Interviewer: The target is a DUF4279 domain-containing protein from Leptonema.

Target sequence: MSESTGWAVFLIQGRNLSTEQLESALHMKPDFLREGRDGMRHWQLNSRLSGRHSINEHVEDLLKRLLPVRKAVRSLPAGLEARFICSVITRNISRGSFELPGNLLLLIGSLQCVLEVHFDVTED

Starting minibinder: MNEERLRVVLVNDDGIVMNHEPPPSPEALRRRARELGLKPGVADEEGYARPVSMEEAERVLEAILR

Computed backbone of the complex, before any changes:
Amino acid sequence: MSESTGWAVFLIQGRNLSTEQLESALHMKPDFLREGRDGMRHWQLNSRLSGRHSINEHVEDLLKRLLPVRKAVRSLPAGLEARFICSVITRNISRGSFELPGNLLLLIGSLQCVLEVHFDVTED
Amino acid sequence: MNEERLRVVLVNDDGIVMNHEPPPSPEALRRRARELGLKPGVADEEGYARPVSMEEAERVLEAILR
Repeated sequence: MSESTGWAVFLIQGRNLSTEQLESALHMKPDFLREGRDGMRHWQLNSRLSGRHSINEHVEDLLKRLLPVRKAVRSLPAGLEARFICSVITRNISRGSFELPGNLLLLIGSLQCVLEVHFDVTED
Repeated sequence: MNEERLRVVLVNDDGIVMNHEPPPSPEALRRRARELGLKPGVADEEGYARPVSMEEAERVLEAILR
């Protein structure tokens, strides 16, 4: 059982992002797309887990989909950047933490992805 | 109906979809948004997602559930 709770997503972003090019390279369609700030396009995968799961479980599920195409993720066209975004949710406290096991950190690094972490405090 | 095949989702402050499990009711949608600190959004069939007001998200959800 992971010691953290929240969400994780995988995001490719860039201004000249082509969904057709990414589908050809990655052999998958995105779960979500968005035109972000400054014309930045987002290509996103979410874990397929439902309900309440740890951040570690979400990362593991994403890695199952991404490791078969690791070379393509490492070789994205110029201008595209890949990252994992982990959102840590805490309740009624201003400080939180989460842990990723070393093996997950190594696998994320092997994809040459940025790891971005958000901490959000919610109140009842 | 004239509703498209939209999905109701929950997004963070940057509009990134964080939770996409379909809510079973408008009340569940409001509860999840509050509990997770997320905002409502809608996504189309291709996955293009945008934030919307809670009122609009509830209307879309009611149309989907009808």

Designer: Every structure and effect on binding here is a computed prediction, presumably a reasonable guess, but not a measurement.

Interviewer: What does N19D do in the binder?

Designer: It is predicted to stabilize the complex, and it becomes the parent, the design that further mutations build on. In this loop position, Asn19 and Asp19 both rest against the target's Trp7. The shape is similar and the negative charge is new, but the contacts don't explain the gain.

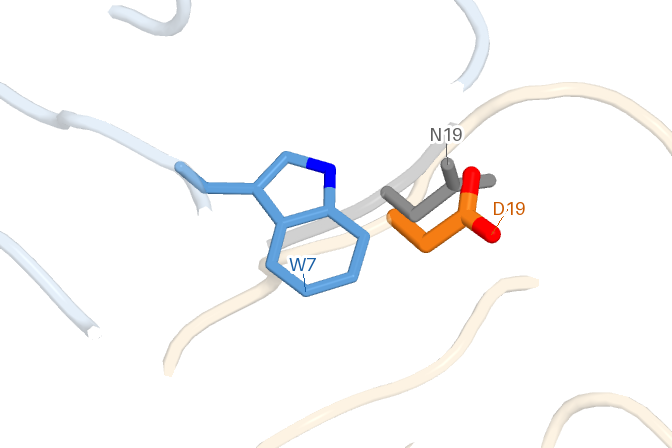
N19D, with the old side chain in gray, the new one in orange and the target's Trp7 in blue. Dashes in these pictures mark polar contacts in a single prediction; a bond that most other predictions lack is treated as absent in the text.

Interviewer: And R7K, in the binder's first strand?

Designer: The ranking hardly moves, so Arg7 stays. Arginine lies against the target's Phe32, whereas lysine, also positive, only grazes it. Close packing from this position may matter little.

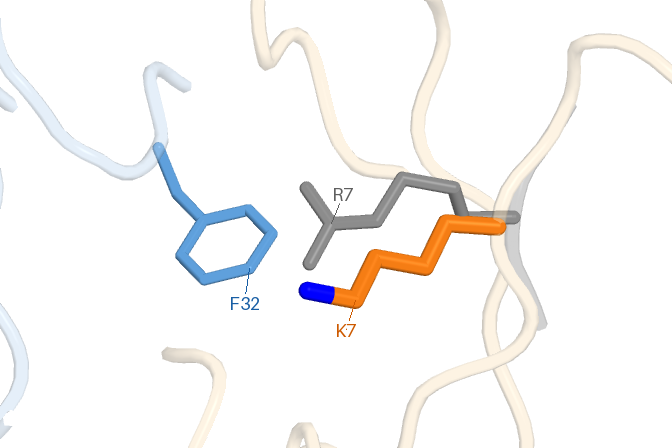
R7K beside the target's Phe32.

Interviewer: What about D19L?

Designer: It ranks lower, and the parent keeps Asp19. Leucine still meets the target's Trp7, so a hydrophobic side chain beside an aromatic ring is no automatic gain. I infer that this position prefers something small and polar, perhaps negative.

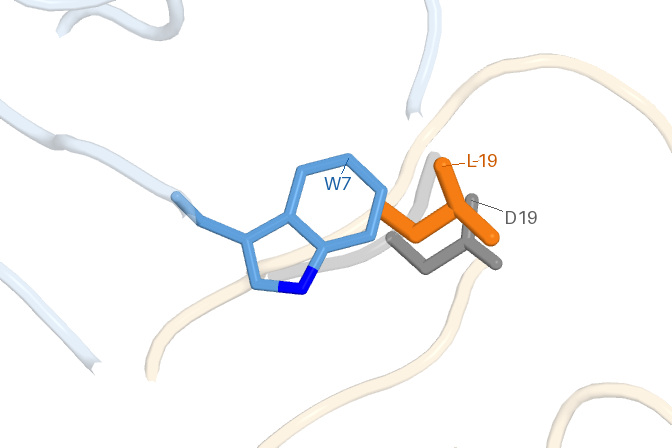
D19L beside the target's Trp7.

Interviewer: How does M18L fare, next door?

Designer: It is expected to enhance affinity and is carried forward. Like methionine, leucine packs against the target's Trp7 and makes a backbone hydrogen bond to it, but it also reaches the target's Ser87. Its branched, less flexible side chain may fit this strand surface more snugly.

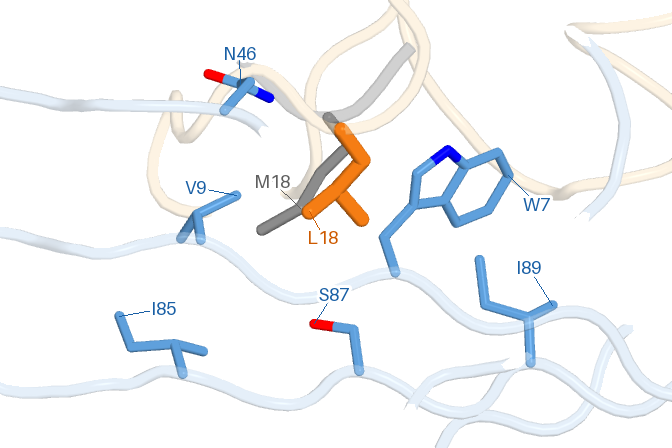
M18L among the target's Trp7, Val9, Asn46, Ile85, Ser87 and Ile89.

Interviewer: And L18V at the same position?

Designer: That is predicted to destabilize the complex, so Leu18 remains. Valine keeps the interactions with the target's Trp7 but loses Ser87, probably because it is a carbon shorter. Elsewhere, the binder's Glu21 loses its hydrogen bond to the backbone of the target's Gly51.

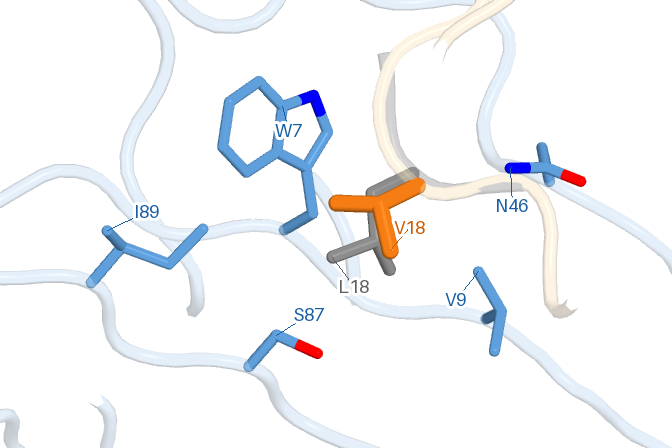
L18V with the target's Trp7, Val9, Asn46, Ser87 and Ile89.

Interviewer: What happens with R7Q?

Designer: It ranks about level with the parent and isn't adopted. Glutamine leans on the target's Phe32 as arginine does, suggesting that a positive charge is optional here. The binder's Glu35 also stops packing against the target's Arg91, at no evident cost.

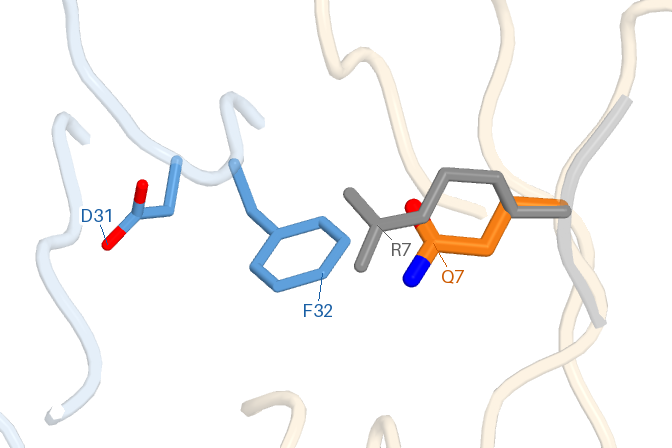
R7Q near the target's Asp31 and Phe32.

Interviewer: The next step combines H20N, G41A and A49V. How does it compare?

Designer: Together they rank higher and form the new parent. In the binder's loop, Asn20 keeps histidine's contacts with the target's Phe32 and Asn46 but gives up a hydrogen bond to the backbone of the target's Ser47. Position 41, in the binder's second strand, has no lasting target contact either way.

In the third strand, Val49 retains the backbone pairing with the target's Leu33 and adds packing against Phe32. Valine suits strands and offers that ring more hydrophobic surface than alanine, but no single mutation can be credited.

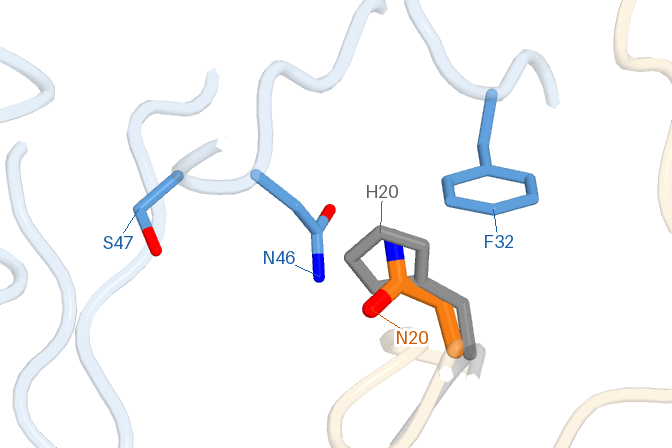
H20N with the target's Phe32, Asn46 and Ser47.

Interviewer: What does L36Y do in the binder's helix?

Designer: Predicted affinity is essentially unchanged, so Leu36 stays. Leucine touches the target's Thr5 and Trp7, while tyrosine touches Trp7 and Arg52. The larger ring seems to trade one contact for another of similar worth.

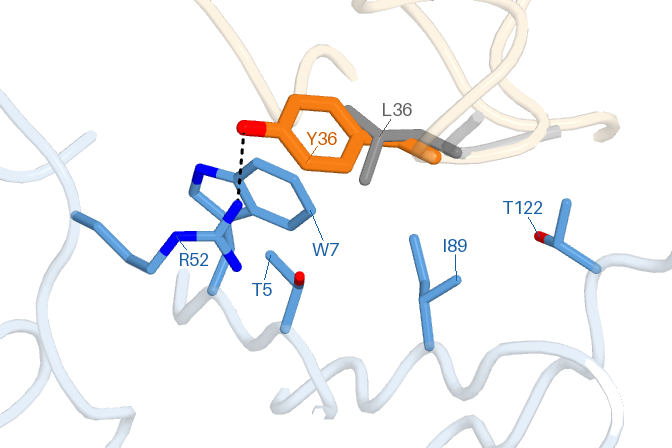
L36Y with the target's Thr5, Trp7, Arg52, Ile89 and Thr122.

Interviewer: And I16K?

Designer: It is predicted to destabilize the complex severely and is dropped. The binder's Ile16, in the loop, only brushes the target's Val9, Gln44, Ile85 and His118. With lysine there is no reliable bound arrangement to inspect. Possibly a charge is poorly tolerated beside that partly hydrophobic patch; light contact need not mean a position is free to vary.

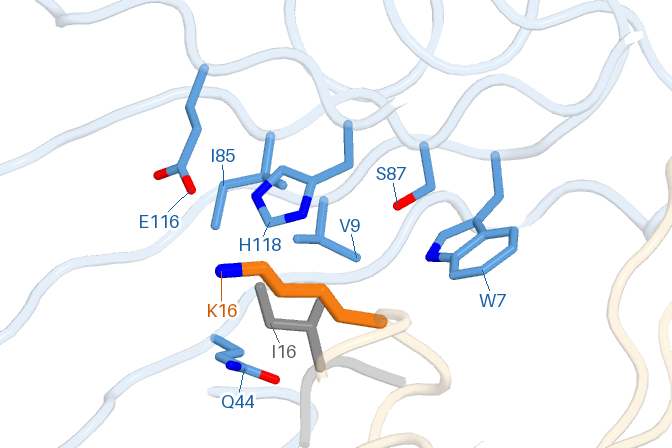
I16K with target residues including Val9, Gln44, Ile85 and His118.

Interviewer: How about D14E?

Designer: It ranks much the same, and the parent keeps Asp14. Either loop residue hydrogen-bonds through its backbone to the target's Arg34, which may explain the tolerance. The longer glutamate comes close to the target's Glu116, also negative, without a clear penalty.

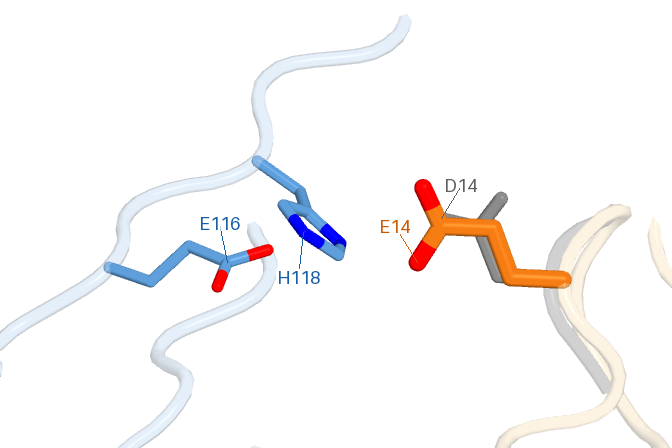
D14E near the target's Glu116 and His118.

Interviewer: What comes of E21P?

Designer: Affinity is expected to fall, so Glu21 is retained. Glutamate hydrogen-bonds to the backbone of the target's Gly51, while proline makes no persistent contact. Its side chain cannot supply that bond, and its ring may also constrain the binder's loop.

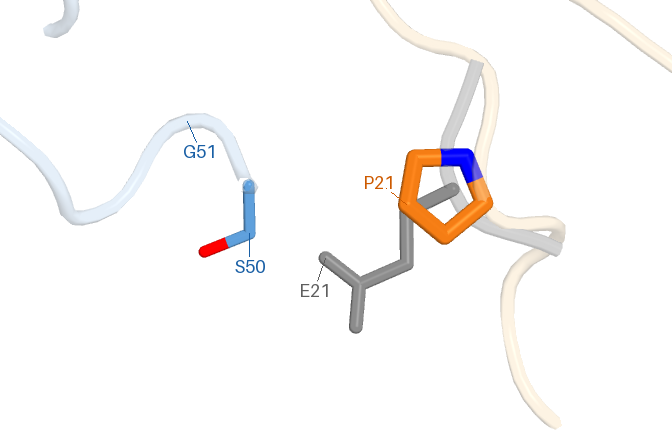
E21P beside the target's Ser50 and Gly51.

Interviewer: What about R7L, V17L and D19N together?

Designer: That step ranks far lower and is discarded. In the parent, Arg7 and Val17 sit against the target's Phe32, the backbone of Val17 bonds to the target's Gln44 and Asn46, and Asp19 meets the target's Trp7. The variant cannot be placed with confidence. D19N undoes an earlier gain, but the blame can't be divided among the mutations.

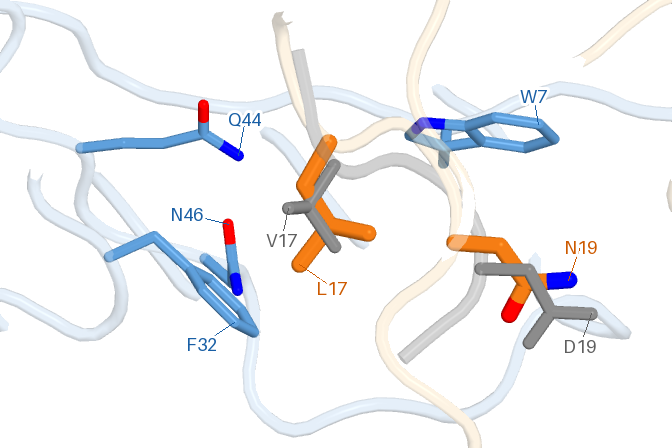
V17L and D19N with the target's Trp7, Phe32, Gln44 and Asn46.

Interviewer: And I16E, L18E and G37R?

Designer: They are expected to reduce affinity sharply, leaving the parent unchanged. Its Leu18 nestles against the target's Trp7 and Ser87, its Ile16 skims the patch around the target's Val9 and Ile85, and its Gly37 just reaches the target's Thr122. No trustworthy complex emerges for the variant. Putting charges in place of hydrophobic loop residues is a plausible cause, though losing glycine's flexibility could contribute.

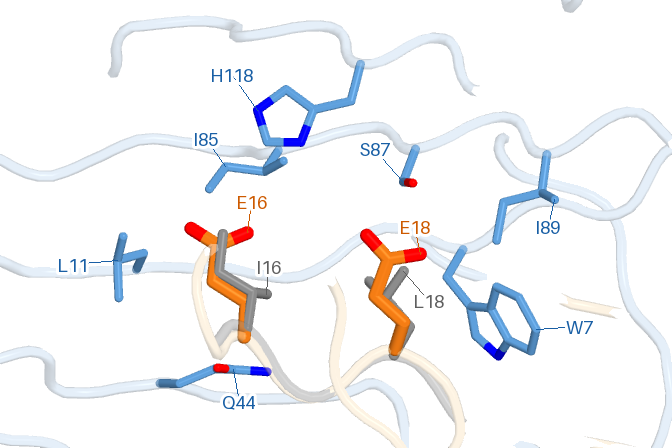
L18E and I16E, laid onto the parent's pose, with target residues including Trp7, Ile85 and Ser87.

Interviewer: What does V17E do alone?

Designer: It ranks far below the parent, so Val17 stays. Valine packs against the target's Phe32 while its backbone bonds to the target's Gln44 and Asn46. With glutamate, the binder's placement is uncertain. I suspect that burying a carboxylate against the ring is costly and unsettles those bonds too.

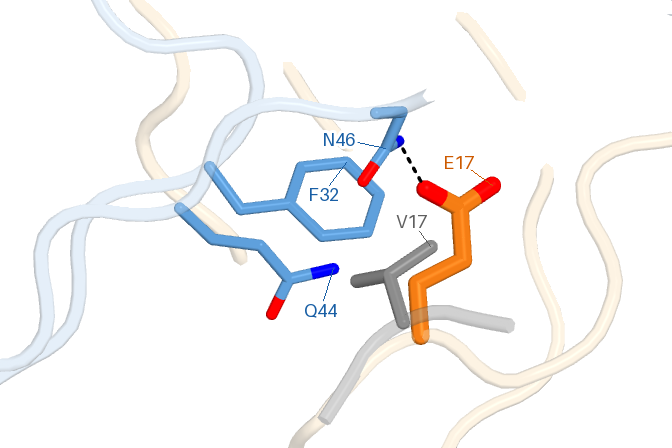
V17E with the target's Phe32, Gln44 and Asn46.

Interviewer: How does L18Y turn out?

Designer: The complex is predicted to be less stable, and Leu18 is kept. Tyrosine still contacts the target's Trp7 and Ser87, reaches Ile89 and hydrogen-bonds to Ser87. However, its backbone bond switches from the target's Trp7 to Asn46, and the binder's Leu36 and Leu38 lose the target's Thr5 and Ile89, respectively. The bulky ring appears to gain contacts at its neighbors' expense.

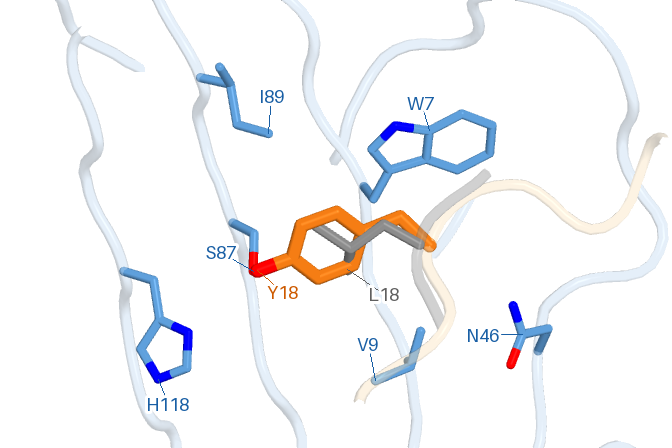
L18Y with target residues including Trp7, Asn46, Ser87 and Ile89.

Interviewer: What about G15Q, L38V and Y48P?

Designer: A large destabilization is predicted, so none is adopted. In the parent, Gly15 lightly touches the target's Arg34, Leu38 rests on the target's Ile89, and Tyr48 lies against the target's Leu33 while hydrogen-bonding to Arg41. The variant has no dependable pose. Proline lacks a backbone NH and could distort the strand that pairs with the target, but this step doesn't isolate it.

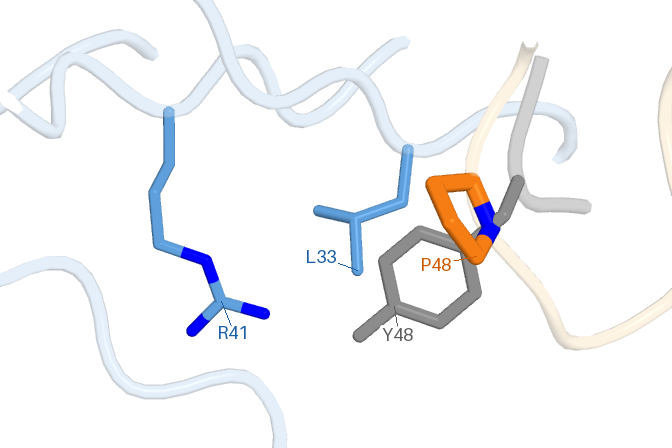
Y48P beside the target's Leu33 and Arg41.

Interviewer: And V17M?

Designer: It is expected to reduce affinity and is set aside. Methionine preserves valine's packing against the target's Phe32 and backbone bonds to Gln44 and Asn46, and adds packing against Gln44. The binder's Asn12 and Asp14 now engage the target's His118, and its Ile16 settles on the target's Val9.

Meanwhile, the binder's Arg7 leaves the target's Phe32, and its Asp14 and Leu18 lose their backbone bonds to the target's Arg34 and Trp7. The longer side chain seems to shift the loop into a less favorable position.

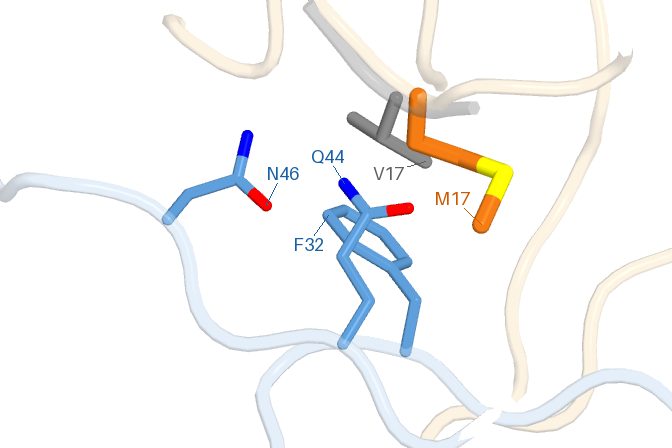
V17M with the target's Phe32, Gln44 and Asn46.

Interviewer: Which design ranks highest overall?

Designer: The one carrying M18L, N19D, H20N, G41A and A49V. It ranks far above the start, and its interface is predicted with confidence.

Final sequence: MNEERLRVVLVNDDGIVLDNEPPPSPEALRRRARELGLKPAVADEEGYVRPVSMEEAERVLEAILR

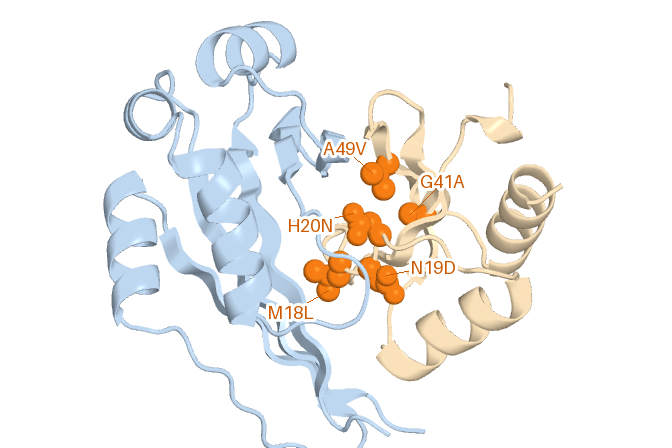
The whole final complex, with the target in pale blue, the binder in pale orange and the side chains changed from the start as orange spheres.

Interviewer: So what does this target want from a binder?

Designer: The predictions favor covering its aromatic residues Phe32 and Trp7. The binder surrounds the former with Arg7, Val9, Val17, Asn20, Ala43 and Val49, and the latter with Leu18, Asp19 and Leu36. Hydrogen bonds frame that packing: the binder's Gly47 and Val49 pair with the backbone of the target's Leu33, and the loop's backbone meets the target's Trp7, Arg34, Gln44 and Asn46.

In that binder loop, they favor closely sized hydrophobic side chains, with isoleucine at 16, valine at 17 and leucine at 18, followed by aspartate at 19 and a hydrogen-bonding glutamate at 21. Binder position 7 tolerates lysine or glutamine, 14 glutamate and 36 tyrosine. The predictions argue against charge at 16 or 17, a longer side chain at 17, a smaller or much bulkier one at 18, leucine at 19, and proline at 21 or, less certainly, in the pairing strand.